Researcher: The target is a GNAT family acetyltransferase from Actinomycetes: MSHSIAEAYVNPTTAWPRVVMEDGEVVGFIMGNFDPEAHEEIFRSCIWRINVDADAQGHGVGRFAVLALADEARSRGFDRLTVVWEPGEDGPEEFFTHVGFEVIGETQYGEAIGALAL

The starting antibody Fv is: VH: QVQLQQSGPRLVRPSQTLSLTCAISGDSITKPRASWSWIRQSPSRGLEWLGRTFPLPSGRNDYAVSVKSRITVNPDTSRNQFTLQLNSVTPEDTALYYCARSGSSGFGFFGGALAYWGQGTLVTVSS VL: QSALTQPASVSGSPGQSITISCTGTSSDIIIFGADNWYQQHPDKAPKVLLYEVRKRPSGVSSRFSGSKSGNTASLTISGLQAEDQADYHCSSMGIDLVTVFGGGTKLTVL

Here is the predicted structure of the unmutated complex.
């Protein structure tokens, strides 16, 4: 039925996608989600996607991207930026805690919820 | 472990709607940051990504330009599945259709790799 | 207009190394760190071989390696084996969140 088409058509995009450039090369990507009306508060101002080129890791690309998103979140009036990740040795916990995120809880699926005060 | 099981008709007449279902086990369609895609493959066009749904946080869908006017991808959280609807099909829509899940934490952080694939459904559009 | 160009076919003998290229045509269609490679044997679904340019999933041989320079990603297979005969697909995601695949490369092991 047309319900899905209408929902996509009338729902505004909440995505904030950006690339990170270093010396004329794309070295990273981040996408934020800004939706003041999201039912769960943790999805109102959050990191939705982040990718950093393996050759650029250790160059601060990920931190730069997250802080740029945080600046945008602040300019929009949000008081924090959240992120959700799966715990584990292969996960991004050290990265997010190094940037300044604090774990504030877990989802019902056992995923960590991090928050960065703005 | 994540498994994707496809179902749906293998023969569809021109001008009708192609509908396929992808049932998910070992994971939840409501898992944050995961996306759920449909892809098709034909000898003439190879692999062709059709669209995806992000059921959370706000239900975003992205569609390939080539099919954007005819495609809908719907999550069904109560049945832990998602569907493809492709309207007004022609014989050029004949292809092997796959559903797939992007990685969230299994293949790269927030990466776009299609980590889990269904078994494939060959759909023929013919009168 | 495919955004990712791959050679249609490559061949090699057992023990040799081969490289398959994947070249983008625009900066807005290649998000660095989102370049992926898939291996596909006949009658099987594609399988992730490499993700984020050069990372290997658990269970993928170290004979498979990846690199990127500018808008070109490369898959290198060293120590070629008969079971490597398959189709190889690259993919990437543009800033508009559209996923694109290359046209695919058929590898023949002679």
């Amino acid at each position: 039925m047309s319900h899905s088409i209408a929902e996509a058509y009338v729902n505004p995009t909440t995505a904030w996608p950006r690339v990170v450039m270093e010396d004329g090369e794309v070295v990273g990507f981040i996408m934020g989600n800004f939706d003041p009306e999201a039912h769960e508060e943790i999805f109102r101002s959050c990191i939705w996607r982040i990718n950093v080129d393996a050759d650029a890791q250790g160059h601060g690309v990920g931190r730069f991207a997250v802080l740029a998103l945080a600046d945008e979140a602040r300019s929009r009036g949000f008081d924090r930026l959240t992120v959700v990740w799966e715990p584990g040795e292969d996960g991004p916990e050290e990265f997010f805690t190094h940037v300044g995120f604090e774990v504030i809880g877990e989802t019902q699926y056992g995923e960590a919820i991090g928050a960065l005060a703005l | 472990q994540v498994q994707l099981q496809q179902s749906g008709p293998r023969l569809v007449r021109p001008s009708q709607t192609l509908s396929l279902t992808c049932a998910i086990s070992g994971d939840s369609i409501t898992k944050p940051r995961a996306s759920w895609s449909w892809i098709r493959q034909s000898p003439s066009r190879g692999l062709e990504w059709l669209g995806r749904t992000f059921p959370l946080p706000s239900g975003r869908n992205d569609y390939a330009v080539s099919v954007k006017s005819r495609i809908t991808v719907n999550p069904d959280t109560s049945r832990n599945q998602f569907t493809l609807q492709l309207n007004s099909v022609t014989p050029e829509d004949t292809a092997l259709y796959y559903c797939a899940r992007s990685g969230s934490s299994g293949f790269g952080f927030f990466g776009g790799a299609l980590a889990y694939w269904g078994q494939g459904t060959l759909v023929t559009v013919s009168s | 207009q495919s955004a990712l160009t791959q050679p249609a076919s490559v061949s090699g003998s057992p023990g040799q190394s081969i490289t398959i290229s994947c070249t983008g045509t625009s900066s807005d269609i290649i998000i660095f760190g989102a370049d992926n490679w898939y291996q596909q044997h006949p009658d099987k679904a594609p399988k992730v071989l490499l993700y984020e340019v050069r990372k290997r999933p658990s269970g993928v041989s170290s004979r498979f390696s990846g690199s990127k320079s500018g808008n070109t990603a490369s898959l290198t297979i060293s120590g070629l084996q008969a079971e490597d005969q398959a189709d190889y697909h690259c993919s990437s995601m543009g800033i508009d969140l559209v996923t694109v695949f290359g046209g695919g490369t058929k590898l023949t092991v002679l």

Modeller: All structures and binding effects here are a prediction model's presumably reasonable guesses, not measurements.

Researcher: The first step is L:G33L with L:E52D, numbering each chain sequentially, with H: for heavy, L: for light and target residues unprefixed. The start has no reliable pose to supply contacts. Is the variant stronger or weaker?

Modeller: Neither; predicted binding is equivalent, so the parent sequence stays. The leucine rests against G28 and N51 without evident benefit, and the aspartate finds no lasting partner.

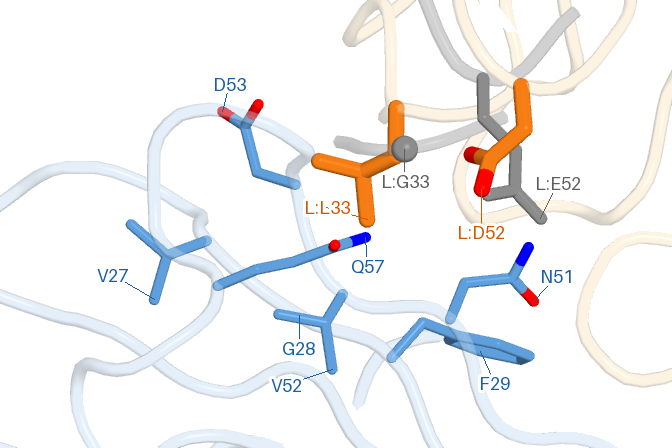
L:G33L and L:E52D near G28, N51 and Q57, with old side chains gray, new ones orange and target residues blue. Each close-up shows one of several predicted models, with close polar atoms joined by dashes; only those that persist from model to model count as bonds in the text.

Researcher: What would you expect from H:F107W with L:G33L, on that same unsettled start?

Modeller: Expect stronger binding, probably; both edits are kept. The tryptophan lies against I50, P92, F95 and F96, while the leucine has no stable contact. A broad ring plausibly suits this hydrophobic patch, though neither edit is tested alone.

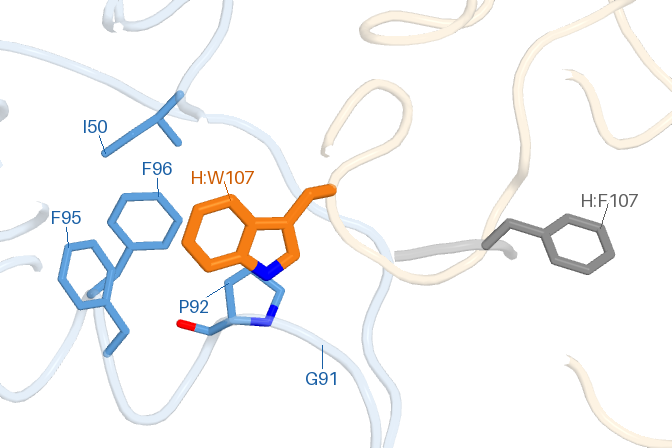
H:F107W beside I50, P92, F95 and F96, with the old binder overlaid on the new pose.

Researcher: H:W107V replaces that ring, and L:E52T changes a glutamate grazing A54 and Q57. Does the antibody bind more or less avidly?

Modeller: Less avidly, the prediction suggests, so both are dropped. No dependable pose remains. Valine may cover the patch poorly, but the threonine could also be responsible.

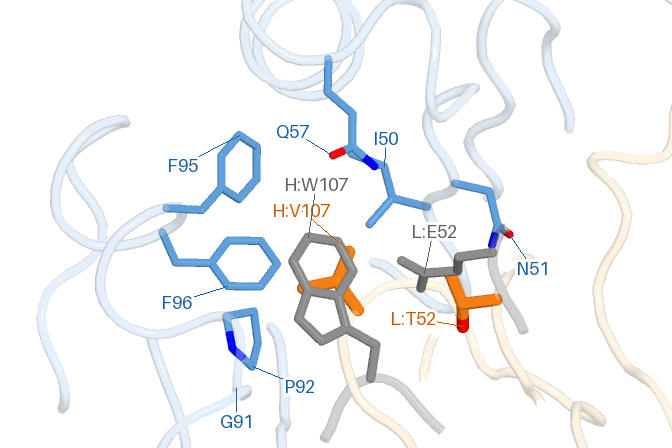
H:W107V and L:E52T, with I50, Q57, P92 and F95.

Researcher: H:L56 contacts F43, and H:S58 brushes T14 and D35. H:L56M with H:S58R would impair recognition. True?

Modeller: True, as modelled, and the parent sequence stands. The antibody cannot be placed confidently, so contacts do not explain the loss.

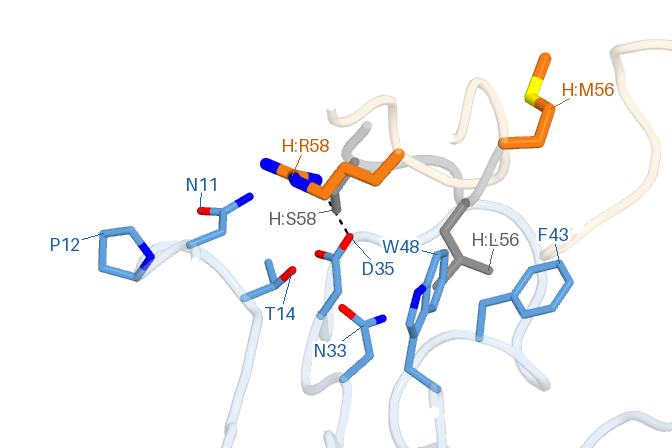
H:L56M and H:S58R near T14, D35, F43 and W48.

Researcher: H:G106 has no regular partner, and H:F109 leans on R49. Is H:G106S with H:F109L worth synthesizing for tighter binding?

Modeller: Probably not; computed binding looks unchanged, and neither is kept. Serine stays unengaged, leucine only skims R49 and N51, and H:W107 loses its packing against I50 and F95. Those contacts may be dispensable here.

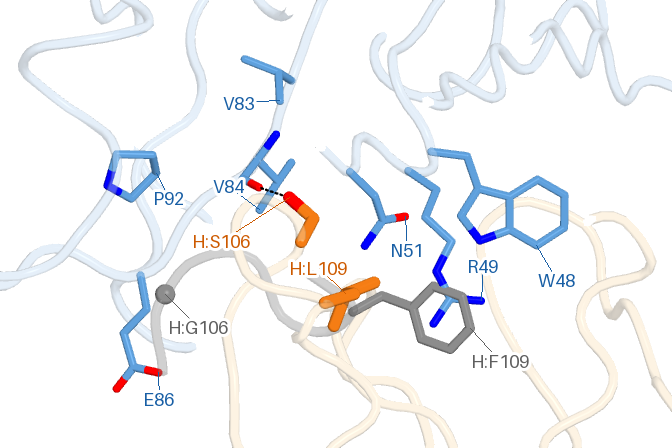
H:G106S and H:F109L near W48, R49, N51 and E86.

Researcher: H:R60W replaces an arginine lying against W48, and H:G106K replaces that free glycine. Should I expect binding to stay intact or change?

Modeller: Expect a change for the worse, so neither carries forward. The pose becomes uncertain. Added bulk or relocated charge might interfere, but no contacts show which.

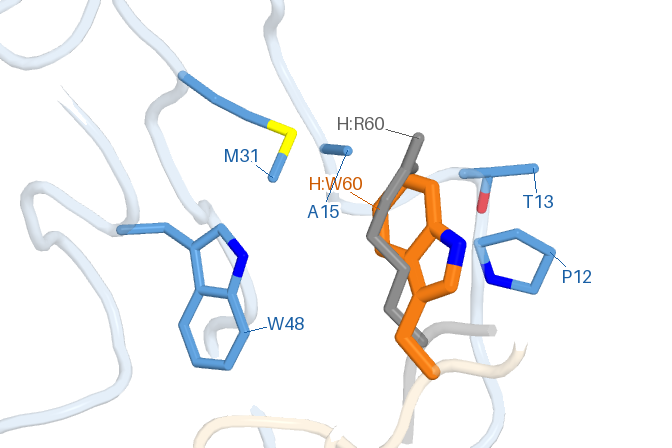
H:R60W near P12, M31 and W48.

Researcher: H:W107G removes the ring from I50, P92, F95 and F96, while L:L97M changes a leucine touching F29 and M31. Stronger or weaker?

Modeller: Neither, by prediction; the parent sequence is retained. Glycine loses the patch, while methionine reaches Y9, F29 and R49. Its flexible chain may compensate, or the tryptophan may matter less than its contacts suggest.

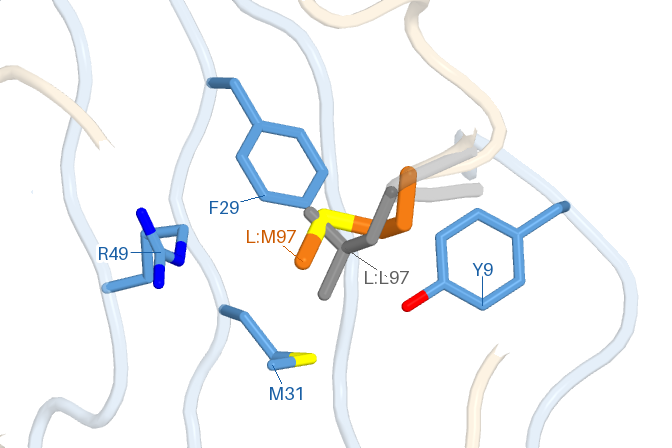
L:L97M among Y9, F29, M31 and R49.

Researcher: What would you expect from H:W107E with L:L97Y, starting from those same contacts?

Modeller: Expect weaker binding, likely, with no convincing pose; both are discarded. Since glycine is tolerated alongside methionine, losing the ring may not be the whole explanation. A charge could suit the hydrophobic patch poorly, or tyrosine could crowd F29 and M31.

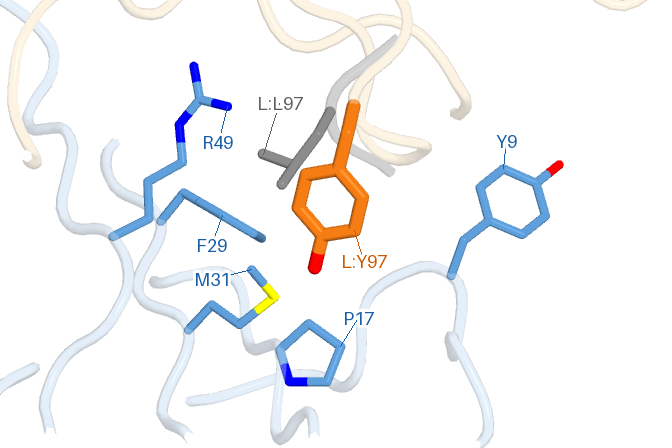
L:L97Y among Y9, F29, M31 and R49.

Researcher: H:G106K changes the unengaged glycine, and L:V53F a valine just reaching A54. Is binding more or less avid?

Modeller: Less avid in the model, with no settled pose, so the parent sequence stays. Both variants containing H:G106K fare worse while the serine variant holds steady. That hints at a problem with lysine's length or charge, without isolating it.

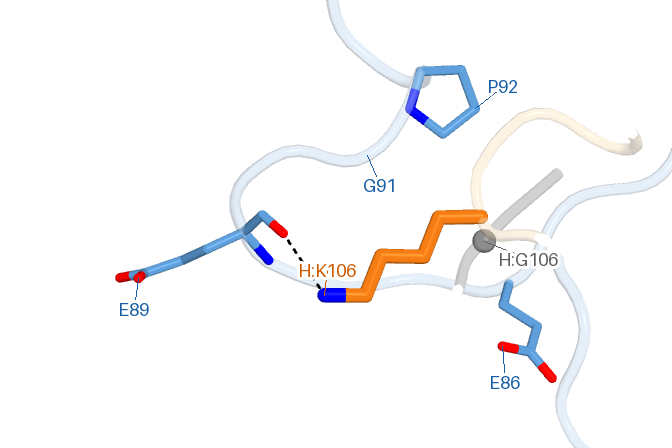
H:G106K near E86, E89, G91 and P92.

Researcher: H:P55 has no consistent contact, and L:I95 sits against V19 and F29. H:P55Y with L:I95L would impair recognition. True?

Modeller: Not true; predicted recognition improves, and both join the parent sequence. Tyrosine has no steady partner, and leucine keeps only V19. Elsewhere H:R33 and H:S58 settle against W48, while H:W107 loses packing with I50 and L:I31 with V26. The edited residues' contacts do not explain the gain; loop rearrangement might.

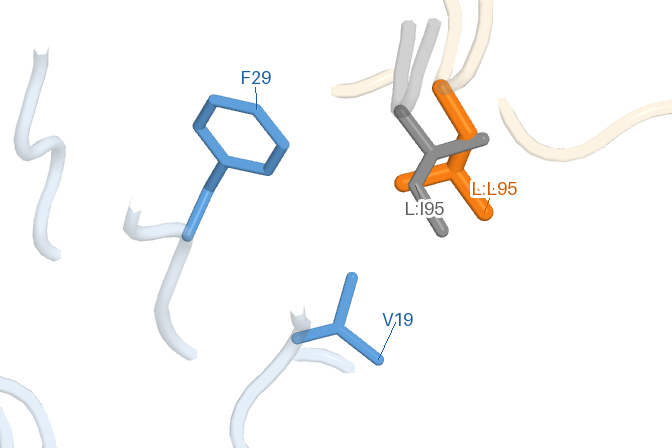
L:I95L beside V19 and F29.

Researcher: H:P57 nestles against N33, F43, C46 and W48, while H:F110 grazes I50 and N51. Is H:P57G with H:F110G worth synthesizing for tighter binding?

Modeller: Yes, likely, on this prediction; both are kept. The pose moves, with H:G57 brushing F43 and H:G110 brushing R49. H:L56 gains N33 and W48, and H:P32 gains E111. H:R33 and H:S58 leave W48, and the serine loses its hydrogen bond to T14. The glycines may give their neighbours room to fit.

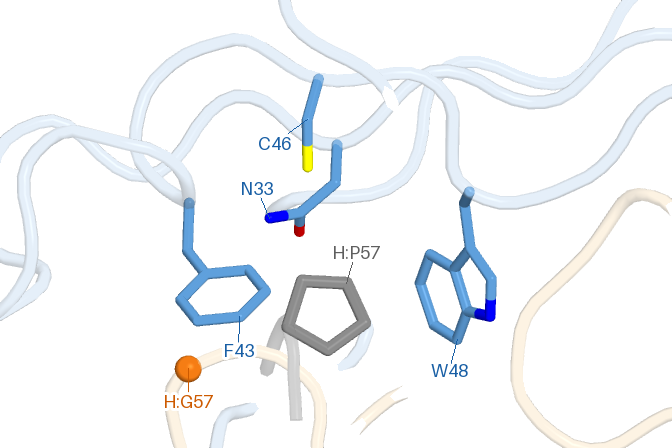
H:P57G beside N33, F43, C46 and W48.

Researcher: H:R60 now hydrogen-bonds to T14 and N33, and L:R54 contacts A54. Would H:R60F with L:R54T leave binding intact or change it?

Modeller: Change it for the worse, as computed, so both are rejected. Phenylalanine only skims T14 and N33, and threonine disengages. In the shifted pose H:L56 gains C46, H:F109 gains I50 and F96, and H:W107 loses I50. The extra packing apparently cannot replace the arginines, whose polarity may suit these loops.

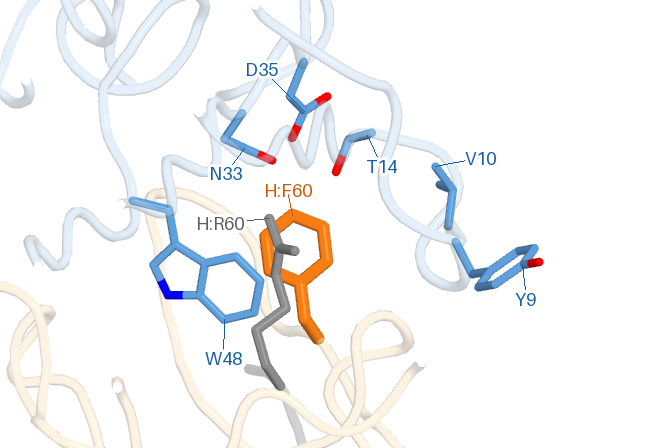
H:R60F near T14, N33, D35 and W48.

Researcher: H:P32 touches F43, Y109 and E111. H:F109 touches F43, W48 and V84, with a hydrogen bond between its backbone and that of W48. Is H:P32I with H:F109L stronger or weaker?

Modeller: A stronger predicted binder, and the new parent sequence. The pose adjusts: isoleucine meets F43 and V84, and its backbone hydrogen-bonds to E111. Leucine lightly contacts W48, R49, I50 and V84. H:R33 gains E86 but loses its bond to the V84 backbone, and H:W107 loses F96. Unlike proline, isoleucine has a backbone NH to donate, and it may fill space the phenylalanine vacates, so the edits could cooperate.

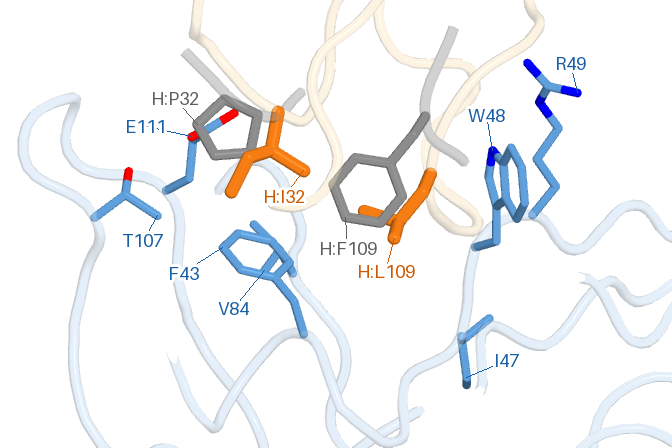
H:P32I and H:F109L near F43, W48, V84 and E111.

Researcher: H:G110 grazes W48 and R49, while L:D96 has no stable partner. What would you expect from H:G110F with L:D96N?

Modeller: Expect roughly unchanged binding; neither is adopted. The restored ring meets W48 but seems to add little, and asparagine remains unengaged.

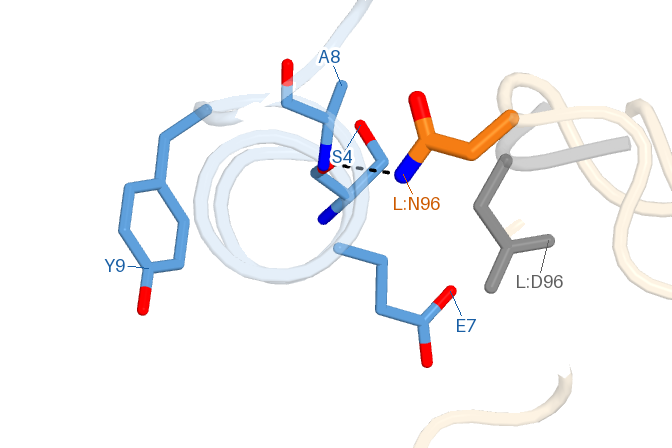
L:D96N near S4, E7, A8 and Y9.

Researcher: H:S58R changes a serine now lacking steady contacts, and H:G110F again replaces the glycine by W48 and R49. More or less avid?

Modeller: Apparently neither; modelled binding looks unchanged, so the parent sequence stays. Arginine forms a salt bridge with D35, while phenylalanine finds no lasting contact. As the pose shifts, H:R60 gains W48, L:L33 gains G28 and N51, and L:F32 loses F29. The cost of shedding water may offset the new bridge.

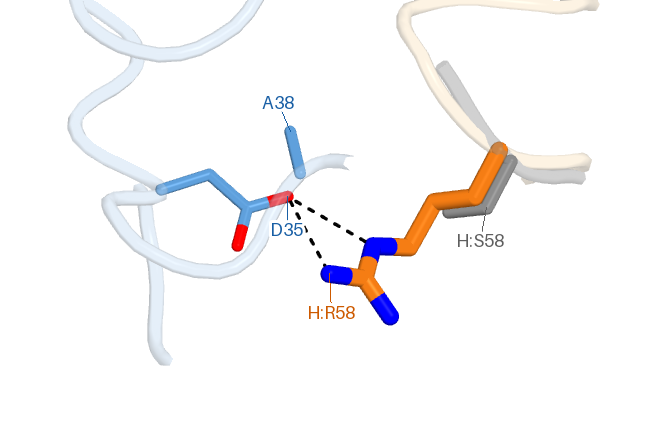
H:S58R near D35 and A38.

Researcher: Which design comes out best overall?

Modeller: The one carrying H:P32I, H:P55Y, H:P57G, H:F107W, H:F109L, H:F110G, L:G33L and L:I95L. It has a confident interface and is predicted to bind far better than the start: VH: QVQLQQSGPRLVRPSQTLSLTCAISGDSITKIRASWSWIRQSPSRGLEWLGRTFYLGSGRNDYAVSVKSRITVNPDTSRNQFTLQLNSVTPEDTALYYCARSGSSGWGLGGGALAYWGQGTLVTVSS VL: QSALTQPASVSGSPGQSITISCTGTSSDIIIFLADNWYQQHPDKAPKVLLYEVRKRPSGVSSRFSGSKSGNTASLTISGLQAEDQADYHCSSMGLDLVTVFGGGTKLTVL

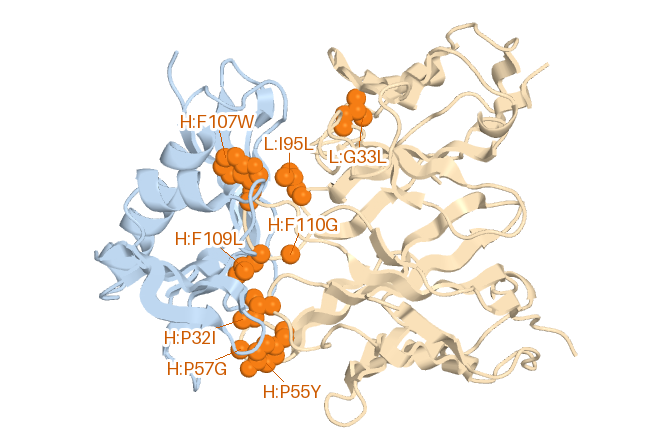
The final complex, with the target pale blue, the binder pale orange and side chains differing from the start as orange spheres.

Researcher: What does this target want from a binder?

Modeller: The predictions favor hydrophobic side chains spread over several patches. In the heavy chain, aliphatic H:I32 and H:L56 and aromatic H:F54 and H:Y55 together cover F43, W48 and V84. H:W107 meets F95, though it is replaceable in one pairing. In the light chain, L:I31, L:F32 and L:L97 cover the strand containing V26, F29 and M31.

Around these patches, they favor complementary charges: H:K31 with E86, H:R60 with D35, H:D62 with R49, L:R54 with D55 and L:K68 with D53. Hydrogen bonds link H:S28 and H:T30 to Y109, H:Y55 to E40, H:R60 to T14 and N33, and the H:I32 and H:R33 backbones to E111. Glycine suits H:57, while H:110 accepts glycine or phenylalanine.

They disfavor variants with aromatics at H:60, lysine at H:106, or valine or glutamate at H:107. Each comes paired with another edit, so these cautions are inferences.